Researcher: The site on this YbaB/EbfC family DNA-binding protein from Streptosporangiaceae mixes greasy helical surface with many acidic side chains. How does a minibinder cover one while accommodating the other?

Target: MTAQEDPTPYLDEEMRGLLAQFQADVRPLEELQESLDAVRGRGEAADGQVRAEVLPTGALGGLRIDPRAMRLGADAVAEAVLAAAGAAAEDLAAQMAGLMTTGLTPFADEVRRFTRD

Starting binder: RSEFFKKLLREFKDFWEDEIPKLIRDGSPDSRAEAFKKLKERLIFLMVENKEEIKEDKADFKKMLEDMMDVFVLIINEKGEGVDEFFERLLQ

Here is the predicted structure of the unmutated complex.
């Protein structure tokens, strides 16, 4: 039996029942992970002339600079990009915290085992 | 916990140490999804390899599965930090 193939058909009925119960228990965590993966943080600076989007990893995934922003000069545009990216990161963190709070509520006992002391 | 289930936990712990931390340290969404997939696939493999012994004490195996849920929570909640301590506690 190779690990790359689904070995579920090789289990008898009793073992498939145990596996099904486990998979049902894990399913909400899989859904939470999928939701976390879909989140994007968005931020703006320079009166909306610079807009940033960050991916769940925190990496910058999108950047739009209005042509009007070029009148500000290179240093000011660079500062606006950093500010927009920072705002996007804060937005991402807030959305992820909300999803974690809601999504982990069913697993409060598991979470408490790992909290301090 | 019986010596048999401690053996299963050690095999799962070894799999974790070899395969999973690199995936979840990357931080990408695909890496965490792959970690969940690999953990589930490993569990199924161990169930097939050890099905006769597991069937001798299904209640203890079910308890072990419930404890293993903590690994999945740790991947989401703590990016895998604390999994080593988790296995150490279960293997005592």
């Amino acid at each position: 039996m190779t690990a790359q193939e689904d070995p579920t058909p090789y289990l008898d009925e009793e073992m498939r029942g145990l596996l099904a119960q486990f998979q049902a228990d894990v399913r909400p965590l899989e859904e939470l992970q999928e939701s976390l993966d879909a989140v994007r943080g968005r931020g703006e600076a320079a009166d909306g002339q610079v807009r940033a989007e960050v991916l769940p990893t925190g990496a910058l995934g999108g950047l739009r600079i209005d042509p009007r922003a070029m009148r500000l000069g290179a240093d000011a545009v660079a500062e606006a990009v950093l500010a927009a990216a920072g705002a996007a990161a804060e937005d991402l963190a807030a959305q992820m915290a909300g999803l974690m709070t809601t999504g982990l509520t069913p697993f409060a006992d598991e979470v408490r085992r790992f909290t301090r002391d | 916990r019986s010596e048999f289930f401690k053996k299963l936990l050690r095999e799962f712990k070894d799999f974790w140490e070899d395969e999973i931390p690199k995936l979840i340290r990357d931080g990408s969404p695909d890496s965490r999804a792959e970690a969940f997939k690999k953990l589930k696939e490993r569990l199924i493999f161990l169930m097939v390899e050890n099905k006769e012994e597991i069937k001798e004490d299904k209640a203890d195996f079910k308890k072990m599965l419930e404890d293993m849920m903590d690994v999945f929570v740790l991947i989401i909640n703590e990016k895998g930090e604390g999994v080593d301590e988790f296995f150490e506690r279960l293997l005592q």

Modeller: The structures and outcomes here are all computed, with no experimental check. The binder's second and third helices form most of the starting interface. Each variant alters the binder and is compared with the parent, the best design so far.

Researcher: What do I54Y in the second helix and K58R in the third do?

Modeller: Computed binding goes down. In the parent, Ile54 touches the target's Met15, and Lys58 pairs with its Glu14. The variant has no reliable pose, so the cause is unclear.

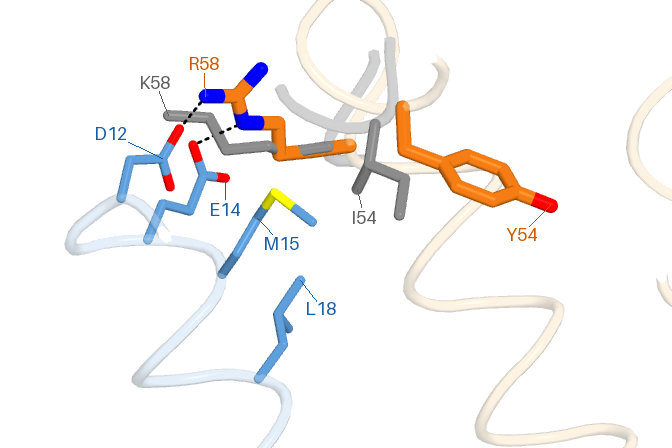
K58R and I54Y near target Glu14, Met15 and Leu18, with old side chains gray, new ones orange and target residues blue. In every panel, a dashed line is a polar contact in that particular model; the text goes by what most predictions agree on, which may be fewer bonds.

Researcher: And P29M with M69F?

Modeller: The pair is predicted to diminish binding. Pro29 lay against the target's Asp37, and Met69 against its Phe22, Asp25, Val26 and Phe107. Again the pose is uncertain, and neither change can be singled out.

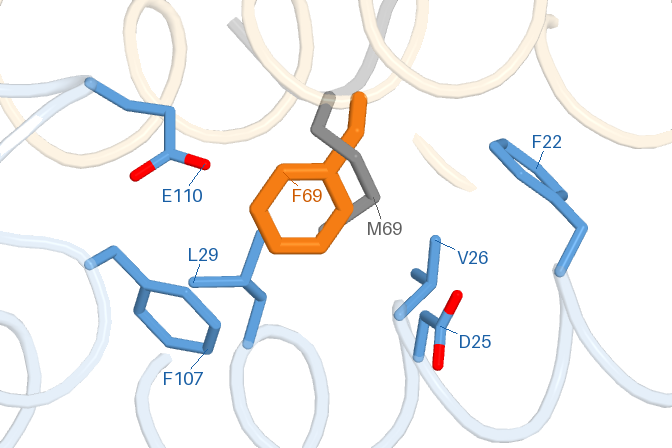
M69F near target Phe22, Asp25, Val26 and Phe107.

Researcher: What about K58Q with M69K, both in the third helix?

Modeller: Predicted affinity is higher, and this becomes the parent. Gln58 replaces the salt bridge to the target's Glu14 with a hydrogen bond. Lys69 loses the target's Phe107 but keeps Phe22 and Val26, and forms a salt bridge with Asp25. Lysine's greasy stem and charged tip plausibly suit this mixed patch, though either change could supply the gain.

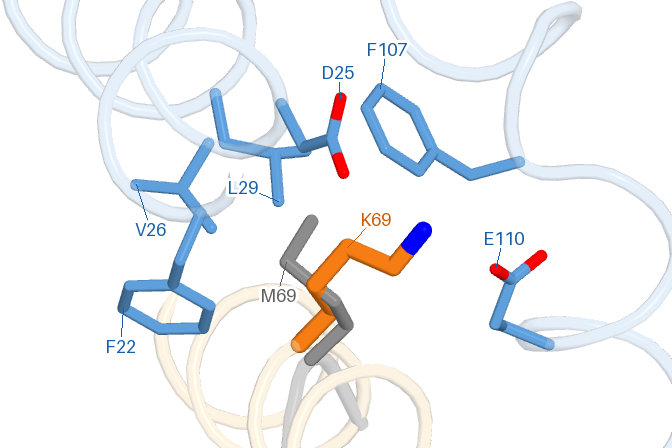
M69K near target Phe22, Asp25 and Val26.

Researcher: Does I44V in the second helix matter?

Modeller: Computed binding holds steady, so the parent stays. The smaller valine still reaches the target's Leu19 and also touches Pro7.

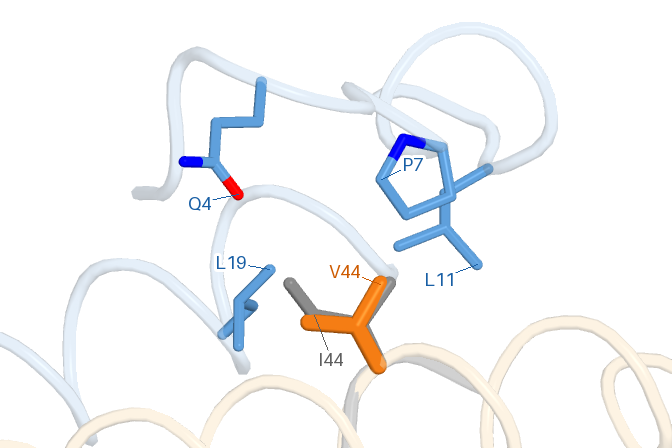
I44V near target Pro7 and Leu19.

Researcher: And D18E in the first helix?

Modeller: Predicted affinity is about the same, and Asp18 stays. Neither acid makes a lasting contact with the target.

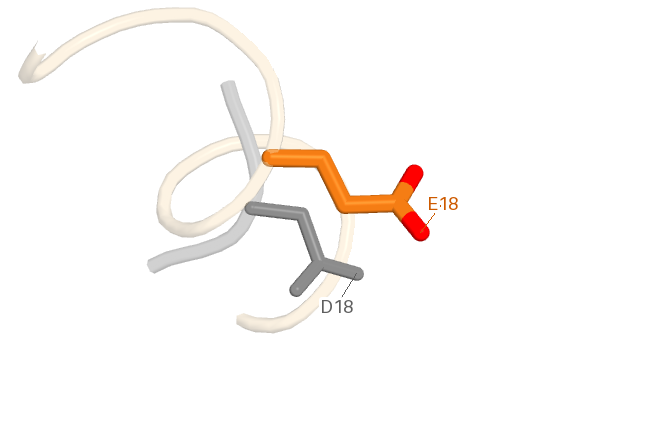
D18E, with no target residue close enough to draw.

Researcher: How does F72L in the third helix fare?

Modeller: It leaves computed binding essentially level and is not kept. Phenylalanine touches the target's Phe22 and Val26, leucine only Val26, so the ring seems dispensable.

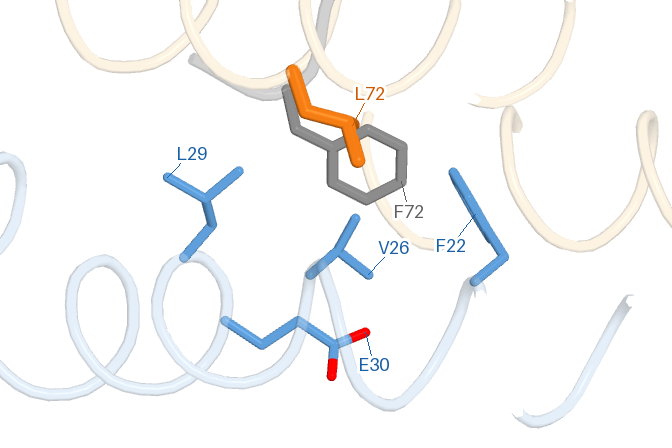
F72L near target Phe22 and Val26.

Researcher: What about L65M with F72S?

Modeller: Predicted affinity is lower. Met65 meets the target's Phe22 as leucine did, but Ser72 only grazes Phe22, Val26 and Leu29. A small polar residue probably leaves this greasy surface poorly covered, although the methionine may contribute to the loss.

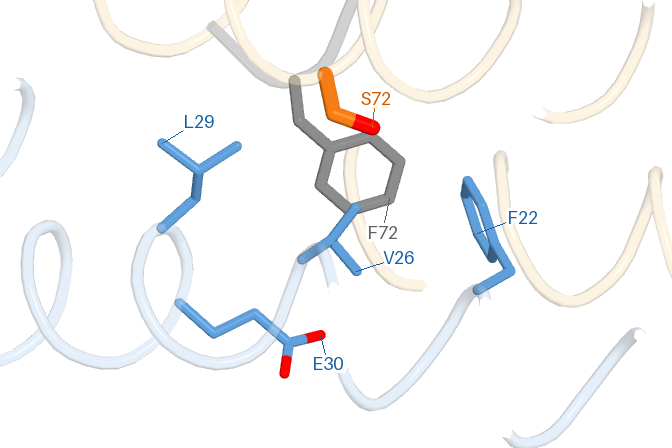
F72S near target Phe22, Val26 and Leu29.

Researcher: And F72P alone?

Modeller: Computed binding goes down. Proline touches the target's Val26 and Leu29, but both it and the binder's Met68 lose Phe22. Since leucine is tolerated here, proline's smaller size and tendency to distort helices are likelier causes than the missing aromatic ring.

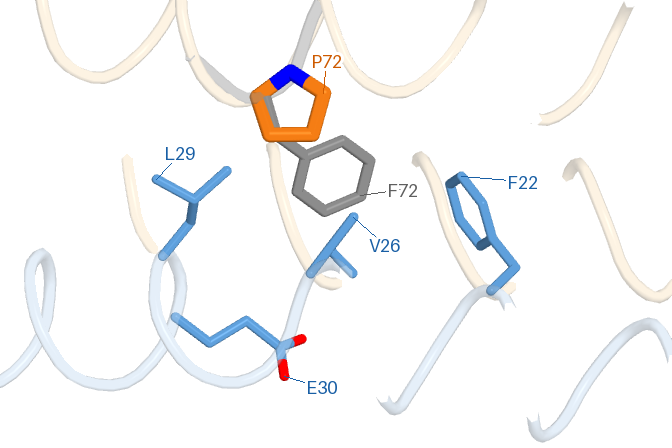
F72P near target Phe22, Val26 and Leu29.

Researcher: What does P29S do in the second helix?

Modeller: Predicted affinity hardly moves, and Pro29 stays. Serine adds a hydrogen bond to the target's Asp37, while the binder's Arg32 loses its salt bridge to that acid. The two may cancel.

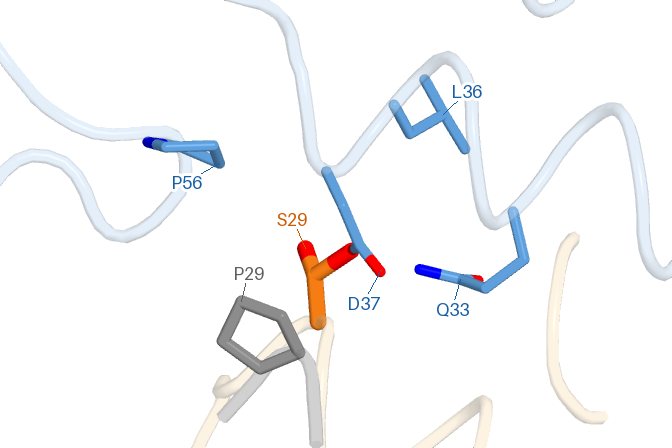
P29S near target Gln33 and Asp37.

Researcher: And K40S, further along that helix?

Modeller: Computed binding is about unchanged, so the parent stands. Lys40 forms a salt bridge with the target's Glu30, which serine scarcely reaches. That bridge appears to add little.

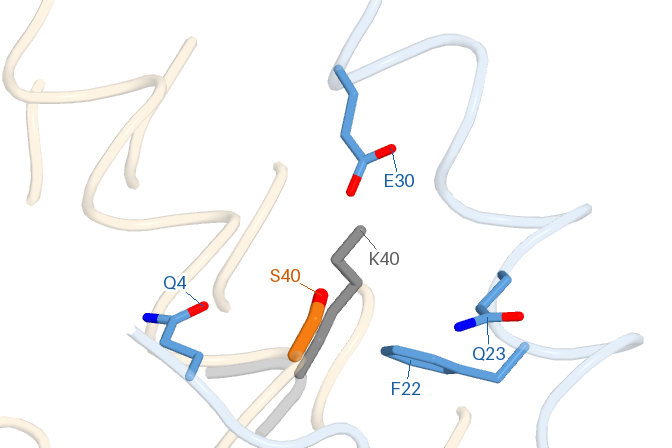
K40S near target Gln23 and Glu30.

Researcher: What if the charge is reversed, with K40E?

Modeller: Predicted affinity is again similar, and Lys40 stays. Glutamate sits near the like charge of the target's Glu30 but hydrogen-bonds to its Gln23, perhaps offsetting the repulsion.

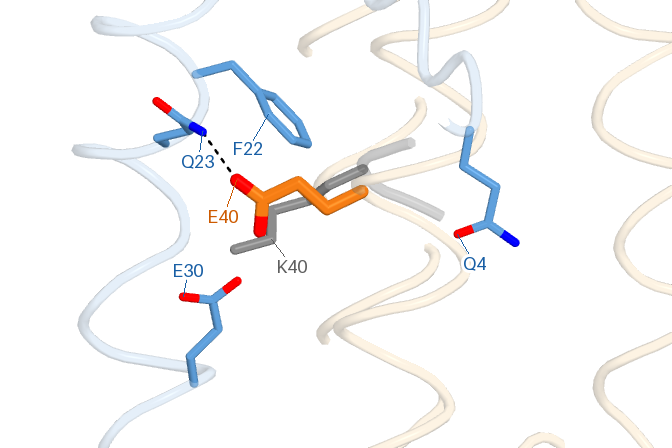
K40E near target Gln23 and Glu30.

Researcher: How about F36K with K69R?

Modeller: This variant is predicted to diminish binding. Phe36 rested against the target's Glu30 and Gln33, whereas lysine merely brushes Gln33. Arg69 keeps the target's Val26 but leaves Phe22 and Asp25 to pair with Glu110. Either loss of contact could matter.

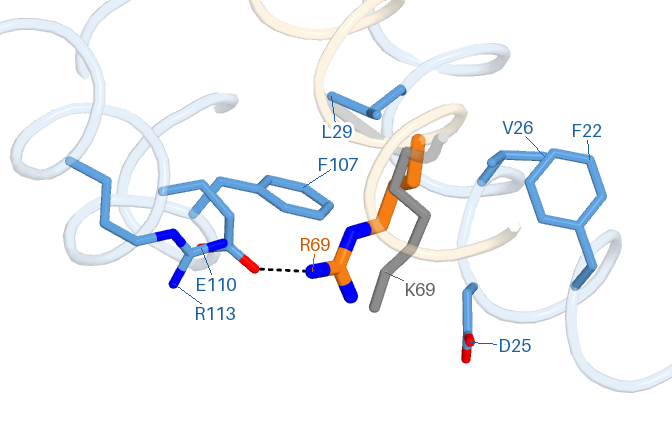
K69R near target Phe22, Asp25, Val26 and Glu110.

Researcher: And K69R with F86I, in the fourth helix?

Modeller: Computed binding goes down. Ile86 makes firmer contact with the target's Phe114 than phenylalanine did, but Arg69 again abandons Phe22 and Asp25 for Glu110. The repeat suggests arginine fits less well than lysine, though it never appears alone.

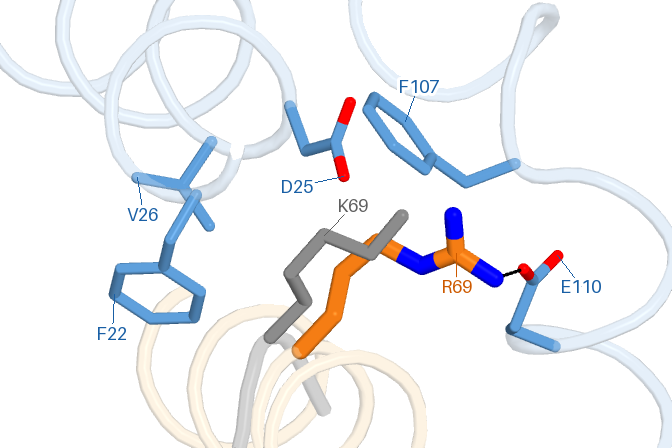
K69R near target Asp25, Val26 and Glu110.

Researcher: What about L65N with F86I?

Modeller: Predicted affinity is much lower, with no dependable pose. Leu65 lay against the target's Phe22, while Phe86 hardly reached its Phe114. Asparagine is polar and a weak helix former, so it plausibly suits that aromatic neighbour badly, but its effect is not isolated.

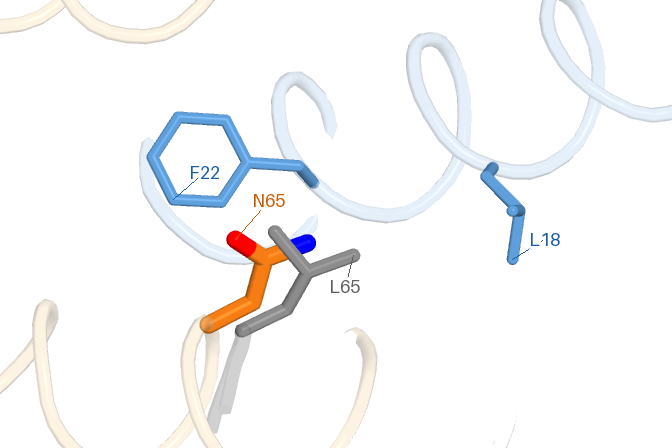
L65N near target Leu18 and Phe22.

Researcher: What does A33K do in the second helix?

Modeller: Computed binding goes up sharply, making this the parent. Alanine had no stable contact, whereas lysine reaches the target's Glu34. A positive charge may suit this acidic stretch, but no salt bridge appears, and the contacts don't explain so large a gain.

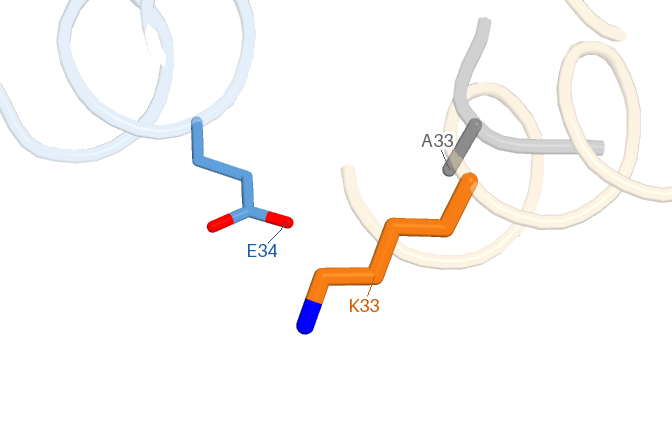
A33K near target Glu34.

Researcher: And F36W with E41D, in the same helix?

Modeller: Predicted affinity is lower, so neither is kept. Tryptophan retains the target's Glu30 and Gln33 and adds Leu29, while neither acid at binder position 41 makes steady contact. The binder's Phe72 and Phe86 lose contacts elsewhere. Tryptophan's bulk might shift the fit, or aspartate might weaken the helix.

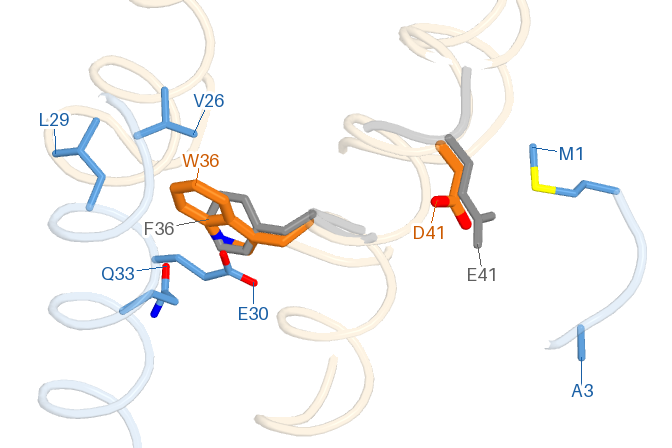
F36W and E41D, with target Leu29, Glu30 and Gln33.

Researcher: How does D70V in the third helix fare?

Modeller: It is predicted to boost binding and is kept. Asp70 formed a salt bridge with the target's Arg113 but sat close to its Glu110. Valine rests against both without a charge, and the binder's Asp67 takes over the bridge. Relief of repulsion is a likely explanation.

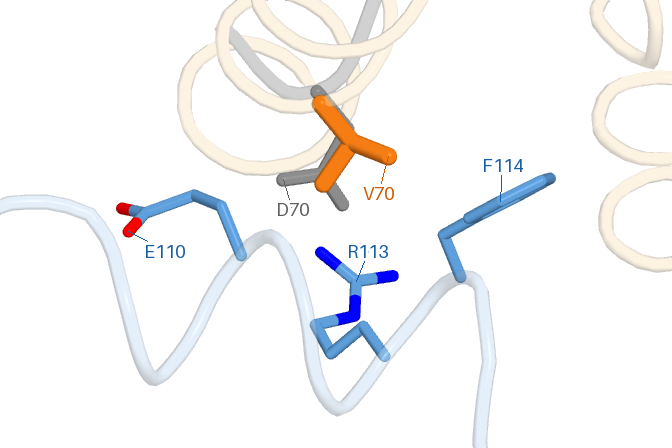
D70V near target Glu110, Arg113 and Phe114.

Researcher: Which design is best overall?

Modeller: The one carrying A33K, K58Q, M69K and D70V. Its predicted affinity is much higher than the starting binder's, and its interface is modelled with confidence.

Final binder: RSEFFKKLLREFKDFWEDEIPKLIRDGSPDSRKEAFKKLKERLIFLMVENKEEIKEDQADFKKMLEDMKVVFVLIINEKGEGVDEFFERLLQ

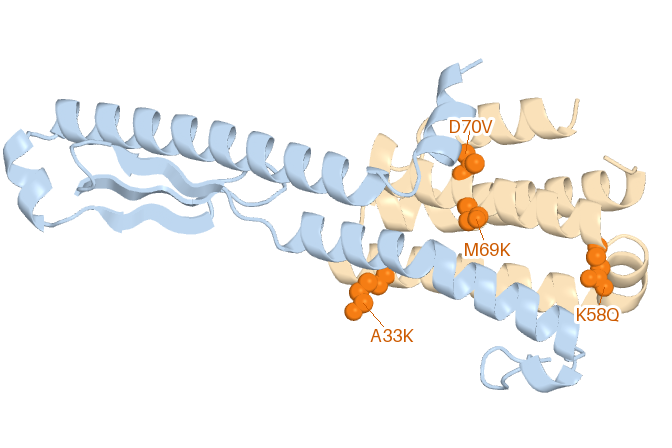
The final complex, with the target pale blue, the binder pale orange and side chains that differ from the start as orange spheres.

Researcher: So what does this target want from a binder?

Modeller: The predictions favor hydrophobic cover for its greasy stripe. Binder residues Ile44, Met47, Val48 and Ile54 meet the patch around the target's Leu11, Met15 and Leu19. Binder residues Leu43, Leu65, Met68 and Phe72 gather around its Phe22, and Val73 and Ile76 cover its Leu29. Binder position 72 accepts phenylalanine or leucine.

Beside the target's acids, the predictions favor lysine at binder position 33 and uncharged valine at 70. They also favor the pairing of Gln58 with Lys69, which finally bridges both the target's Asp25 and Glu110. Binder positions 29 and 40 tolerate the polar changes tried, so an extra hydrogen bond or salt bridge need not raise predicted affinity.

They argue against proline at binder position 72 and aspartate at 70. Less certainly, because these came with other changes, they argue against serine at 72, asparagine at 65, arginine at 69, and lysine or tryptophan at 36.